# Mutating a nanobody against a bacterial cysteine methyltransferase

The target, a bacterial cysteine methyltransferase: MSREPSRKIKDKVLNAVNQIPYGNVVTYGMVGDHVGLIARTVGWIMASLNDEEMKKVPWHRVVGAGGTIPAIKYGFRGQVQIDRLIKEGFKQKNNRVIVEDKYYLW

The starting nanobody, numbered sequentially like the target: QVQLVESGGGLVQAGGSLRLSCVVSGSIFSTSEMGWYRQAPGKQRELVAAIFSGGDTYYVDSVKGRFTISKDNAKKTVYLQMNSLKPEDTADYFCNLTNYGGGRLNVWGQGTQVTVSS

The two are predicted to dock like this:
Amino acid sequence: MSREPSRKIKDKVLNAVNQIPYGNVVTYGMVGDHVGLIARTVGWIMASLNDEEMKKVPWHRVVGAGGTIPAIKYGFRGQVQIDRLIKEGFKQKNNRVIVEDKYYLW
Amino acid sequence: QVQLVESGGGLVQAGGSLRLSCVVSGSIFSTSEMGWYRQAPGKQRELVAAIFSGGDTYYVDSVKGRFTISKDNAKKTVYLQMNSLKPEDTADYFCNLTNYGGGRLNVWGQGTQVTVSS
């Protein structure tokens, strides 16, 4: 399957992500558990967001396990993500954010 | 094959302006994400400004209001207009091109030196 994800699947993910409040994060796996997808599929959907989709949702609030930022390896999105999380009160250690008890539960 | 060539660096007085250019050859330019980074001696390379494929921009706090990133799709060129330059802006400036978060295309230029004298 080499096609982009269907609009329905993208909308489920975007809807879930849009509910994450300021100062909280979730992991790709947590999104997947909530919407019925595996973490890798959520990761692919998040990586495929265009500018308009990224404006609609707080995409920076979705992180890897342990506060990792997978996007840091692939251009500037990872640094934008870290910068936004720091402004929301998270601390950075290396290429991770320190999450503690700031995971959101739907 | 994608190549990036930066130009426009040089020596300028504090308070002055420079415009950097990054010309892209090859591959799809208009769907790419592009950024300007800088590296001062003894420091790690850091993001300065970025432009998403749809034209939205991002700036680090230290350059907001002074620097503007823009692109010209016809010329396959990304610009960094740097105004109100400070000695702390002295660095080697690099442009970077990636595709939509896919990570498969991640290309750097060779850099252009900016030196801001007090």

All structures and outcomes here came from computation, not from measurement.

## Step 1: I51T, G55L, Y58W and Y100L

In the binder's CDR2, Ile51 grazed target Phe76, Gly55 made a backbone hydrogen bond to Asp51, and Tyr58 lay against Val80 and hydrogen-bonded to Asp83. Tyr100 in CDR3 touched target Asn50.

Predicted binding after these mutations: sharply reduced. The variant could not be placed reliably on the target, so no single mutation could be blamed. The starting design remained the incumbent.

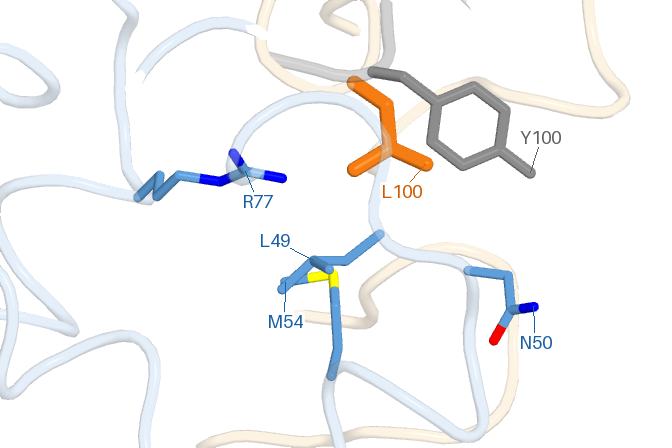
Y100L near target Leu49, Asn50, Met54 and Arg77, with the old side chain gray, the new one orange and target residues blue. Dashes in these pictures mark polar contacts in a single prediction; the discussion ignores those that don't recur across predictions.

## Step 2: T31I

Binder Thr31, in CDR1, had no consistent contact with the target.

T31I in the model: a probable wash, and not kept. Ile31 made no lasting contact either, although binder Tyr100 now touched target Ala47. The added hydrophobic surface apparently had nothing to cover.

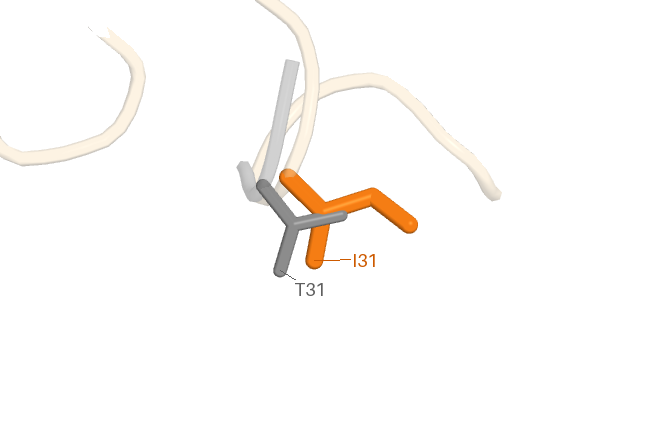
T31I, with no target residue close enough to be drawn.

## Step 3: D56S

Binder Asp56, in CDR2, formed a salt bridge with target Lys55 but also sat near the like-charged Asp51.

Introducing D56S was predicted to raise binding, and the variant became the incumbent. Ser56 hydrogen-bonded to target Asp51 through both backbone and side chain. Replacing repulsion between carboxylates with hydrogen bonding was probably worth more than the lost salt bridge.

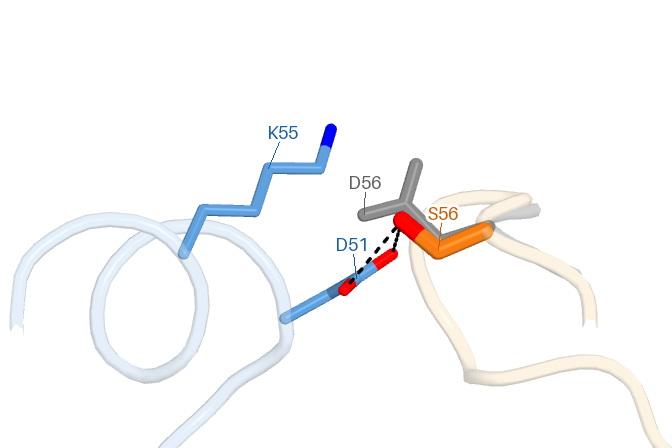
D56S beside target Asp51 and Lys55.

## Step 4: A50S, F52S, S53F and Y100H

In CDR2, binder Ala50 touched target Phe76, Phe52 rested against Asp51, Met54 and Phe76, and Ser53 had no regular partner. Binder Tyr100 now lay against target Ala47, Tyr74 and Arg77.

These mutations severely compromised predicted affinity and were dropped. Ser50 still touched Phe76, but Ser52 offered only a hydrogen bond to Asp51. Phe53 found no partner, His100 merely skimmed the target, and binder Gly55 lost its bond to Asp51. Losing aromatic packing was a plausible cause, though no mutation was isolated.

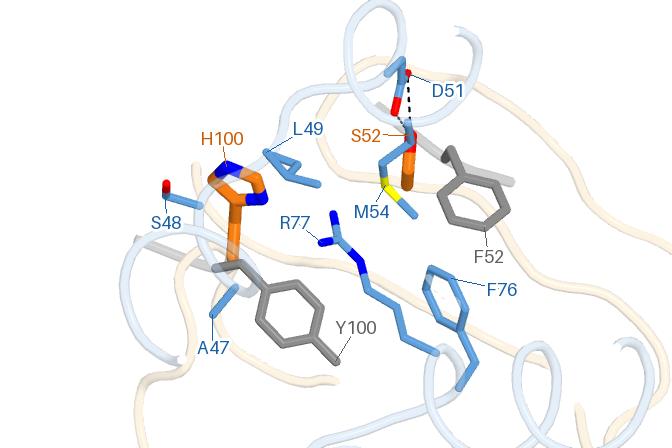
Y100H and F52S, with target residues including Ala47, Asp51, Met54, Phe76 and Arg77.

## Step 5: R104V

Binder Arg104, in CDR3, leaned on and hydrogen-bonded to Tyr74 in a target loop.

Predicted binding after R104V: improved, making this the new incumbent. Val104 had no persistent contact itself, but binder Asn106 gained hydrogen bonds to the backbone of target Lys73 and Gly75. Removing the long, charged side chain may have let CDR3 settle better against that loop.

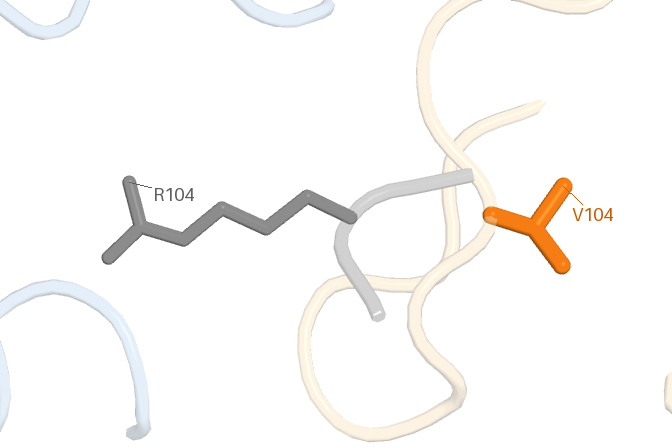
R104V, with the old binder laid onto the new pose and no target residue near enough to be drawn.

## Step 6: G102R

Binder Gly102, also in CDR3, made no regular target contact.

G102R in the model: a probable impairment, so it was set aside. Arg102 gained no partner, and binder Asn106 lost its bond to the Gly75 backbone. Replacing a flexible glycine may have shifted CDR3 unfavorably in this sequence context.

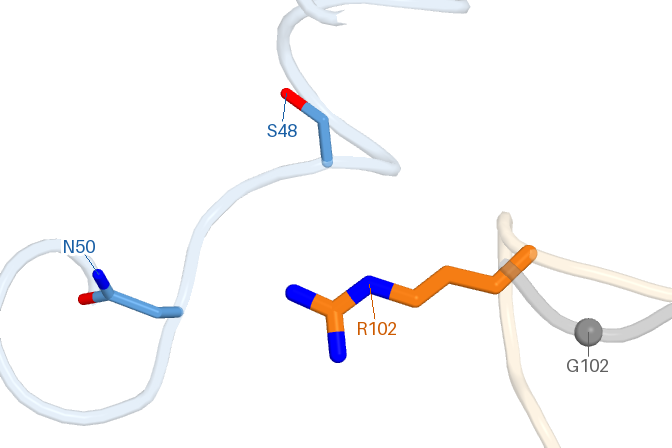
G102R near target Ser48 and Asn50, with the old binder laid onto the new pose.

## Step 7: F52L

Binder Phe52 covered target Asp51, Met54 and Phe76, all helical residues.

Introducing F52L was predicted to lower binding greatly, and Phe52 stayed. Leu52 touched the same residues, and binder Val104 reached Tyr74. However, binder Tyr58 lost its packing against Asp83, and Asn106 its bond to Gly75. Hydrophobicity alone seemed insufficient: leucine probably filled the space less well than a broad ring.

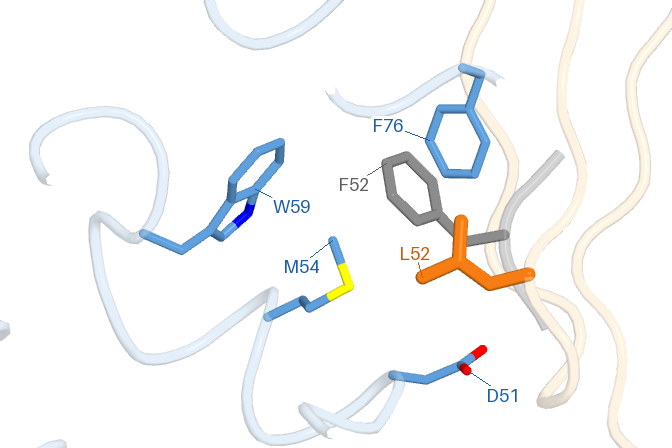
F52L among target Asp51, Met54, Trp59 and Phe76.

## Step 8: G35F

Binder Gly35, in CDR1, only brushed target Phe76.

The G35F mutation badly compromised predicted affinity and was discarded. No dependable pose emerged. A phenyl ring where there had been no side chain may have taken the room that Phe76 needed.

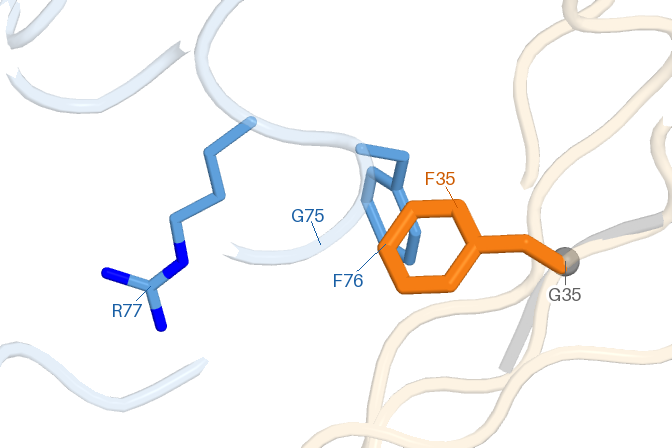
G35F near target Gly75, Phe76 and Arg77, with the variant laid onto the earlier design's pose.

## Step 9: E33D, S53A, Y58R and Y100S

Binder Glu33, in CDR1, touched target Phe76 and formed a salt bridge with Arg77, while Ser53 grazed Asp51. Tyr58 met Val80 and Asp83, and Tyr100 lay against Tyr74 and Arg77, bonding to the Tyr74 backbone.

Predicted binding after these mutations: greatly reduced, so the incumbent stood. The complex could not be modelled with confidence. Shortening the acid and removing both rings could each have hurt, but their effects were inseparable.

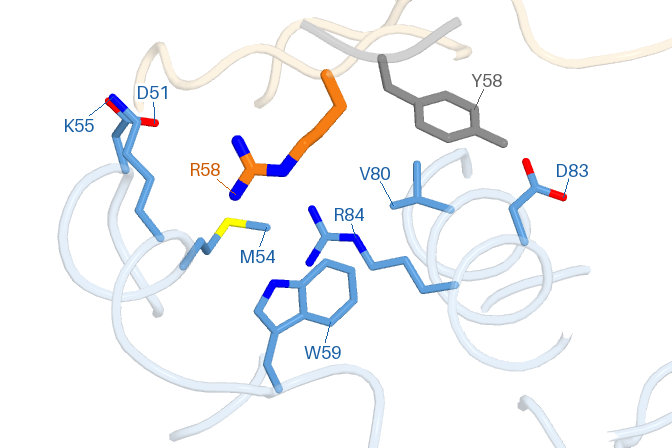
Y58R, with target residues including Met54, Trp59, Val80, Asp83 and Arg84.

## Step 10: G54P

Binder Gly54, in CDR2, made a backbone hydrogen bond to target Asp51.

G54P in the model: a probable impairment, and a large one, so it was rejected. Pro54 touched Asp51, but neither it nor binder Gly55 bonded there. Binder Tyr37 and Asn106 also lost their bonds to Gly75, while Thr98 gained one to the Tyr74 backbone. Proline has no backbone NH and restricts the chain, which likely spoiled the turn around Asp51.

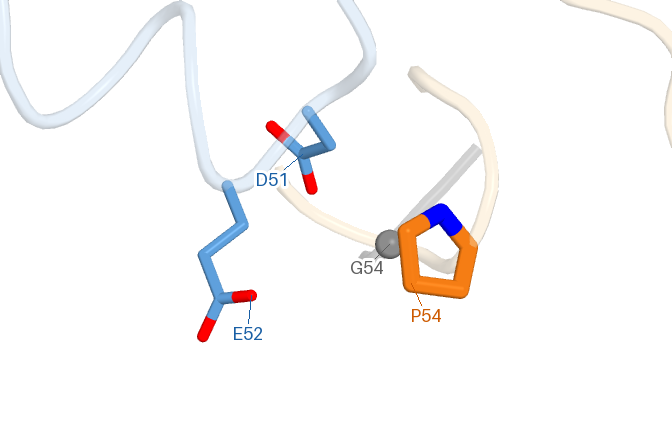
G54P beside target Asp51 and Glu52.

## Step 11: A50V, S53Y, Y58F and N106D

Binder Ala50 touched target Phe76, Ser53 brushed Asp51, and Tyr58 met Val80 and Asp83. Binder Asn106 rested on Tyr74 and bonded to the Lys73 and Gly75 backbone.

Introducing these mutations was predicted to lower binding steeply, and none was kept. Without a trustworthy pose, contacts could not explain the result. One possibility was that aspartate, lacking asparagine's side-chain donor, suited the target's backbone poorly.

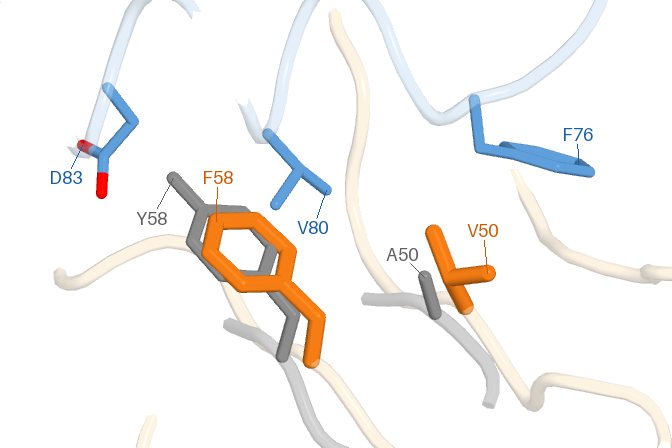
Y58F and A50V near target Phe76, Val80 and Asp83.

## Step 12: F52H

The incumbent's Phe52 still spanned target Asp51, Met54 and Phe76.

The F52H mutation heavily compromised predicted affinity and was dropped. His52 bonded to target Asp51 and the Leu49 backbone and touched Asn50 and Met54, but left Phe76. Binder Ser56 and Val104 gained packing, while Tyr58 and Asn106 lost the same contacts as with F52L. Hydrogen bonds from a smaller, polar ring apparently could not replace broad nonpolar contact.

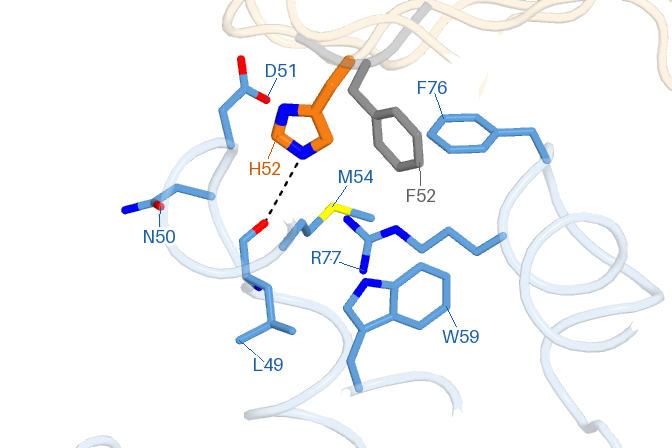
F52H, with target residues including Leu49, Asn50, Asp51, Met54 and Phe76.

## Step 13: T98Q

Binder Thr98, in CDR3, lightly touched target Gly75.

Predicted binding after T98Q: reduced, so Thr98 stayed. Gln98 pressed against Tyr74 and Gly75, but binder Asn106 lost its bonds to Lys73 and Gly75. The longer side chain may have crowded its neighbor away from the target's backbone.

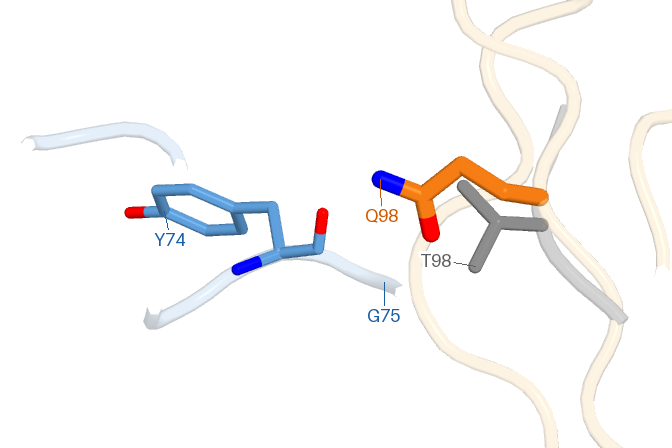
T98Q beside target Tyr74 and Gly75.

## Step 14: F52Q

This mutation again replaced the binder ring lying against target Asp51, Met54 and Phe76.

F52Q in the model: a probable impairment, and not carried forward. Gln52 kept Asp51 and Phe76 but lost Met54, with the same shifts elsewhere as F52H. A narrow polar chain presumably covered the patch poorly, though the contacts did not explain why it cost less than leucine or histidine.

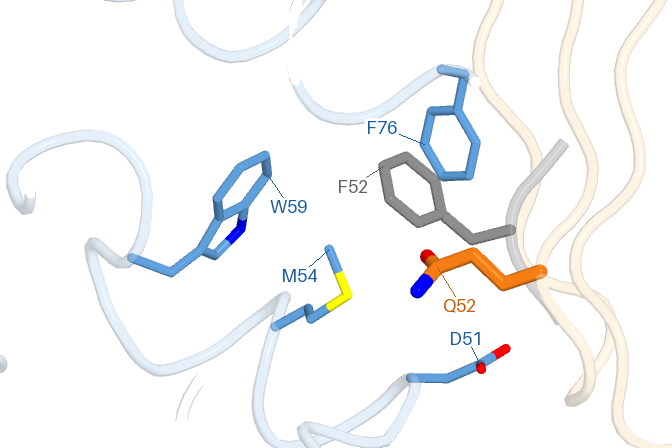
F52Q among target Asp51, Met54, Trp59 and Phe76.

## Step 15: A50V

The methyl group of binder Ala50 sat against target Phe76.

Introducing A50V alone was predicted to lower binding, and the incumbent held. Val50 still touched Phe76, and binder Glu33, Asn96 and Val104 gained packing. But binder Phe52 lost Phe76, Tyr37 lost its bond to that residue's backbone, and Asn106 its bond to Lys73. The extra bulk probably nudged Phe76 out of place.

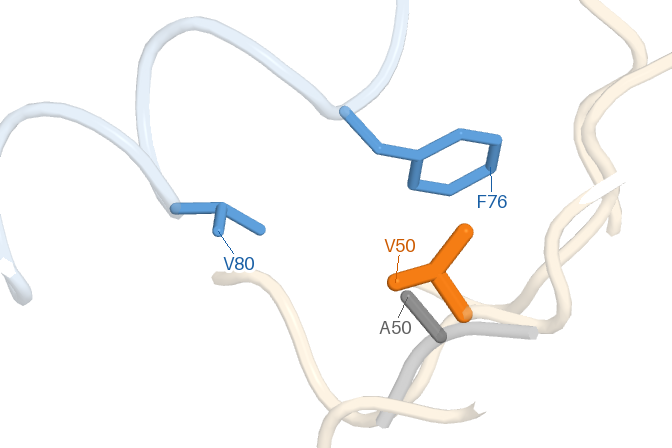
A50V near target Phe76 and Val80.

## Step 16: F52W, Y58F, Y100R and G102R

Binder Phe52 covered target Asp51, Met54 and Phe76, while Tyr58 touched Val80 and bonded to Asp83. Tyr100 lay against Tyr74 and Arg77, bonding to the Tyr74 backbone, and Gly102 had no partner.

Together, these mutations boosted predicted affinity, and all were kept. Trp52 retained the old contacts and also reached Val80. Phe58 still rested on Val80 and Asp83, without the hydrogen bond. Arg100 bonded to Tyr74 and lay against Arg77 despite their like charges, while Arg102 remained unpaired. Binder Val104 gained Tyr74, but Tyr37 lost its bond to Phe76, and Asn106 its bonds to Lys73 and Gly75.

The larger ring at 52 was a plausible contributor, but was never tested alone. G102R had hurt on its own, so it may simply have been tolerated here.

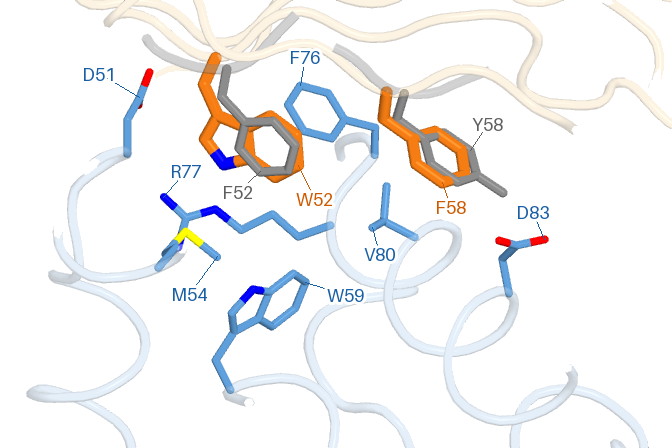
F52W and Y58F, with target residues including Asp51, Met54, Phe76, Val80 and Asp83.

## The resulting design

The best design carried F52W, D56S, Y58F, Y100R, G102R and R104V. It was predicted to bind far better than the start, with a confidently modelled interface.

Its sequence: QVQLVESGGGLVQAGGSLRLSCVVSGSIFSTSEMGWYRQAPGKQRELVAAIWSGGSTFYVDSVKGRFTISKDNAKKTVYLQMNSLKPEDTADYFCNLTNRGRGVLNVWGQGTQVTVSS

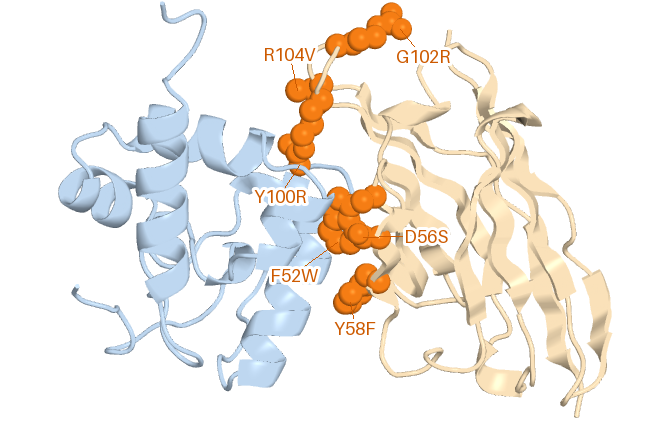
The whole final complex, with the target pale blue, the binder pale orange and side chains that differ from the start as orange spheres.

## What this target wants from a binder

The predictions favored a large aromatic side chain at binder position 52, covering target Met54 and Phe76, with Phe or Tyr at 58 against Val80 and Asp83. Around target Phe76, they favored leaving room with binder Gly35 and Ala50. Target Asp51 was best served by backbone hydrogen bonds from binder Gly54 and Gly55, with a neutral serine at 56.

Along the target's Tyr74 and Gly75 loop, the models preferred compact residues, Thr98 and Val104, while binder position 100 accommodated Tyr or, in combination, Arg. The salt bridges from binder Glu33 to Arg77 and framework Asp61 to Lys87 persisted, as did contacts from framework Tyr37 and Leu47, though none was tested alone.

The predictions argued against smaller or polar replacements at 52, proline at 54, an acid next to target Asp51, and extra bulk at 35, 50 or 98.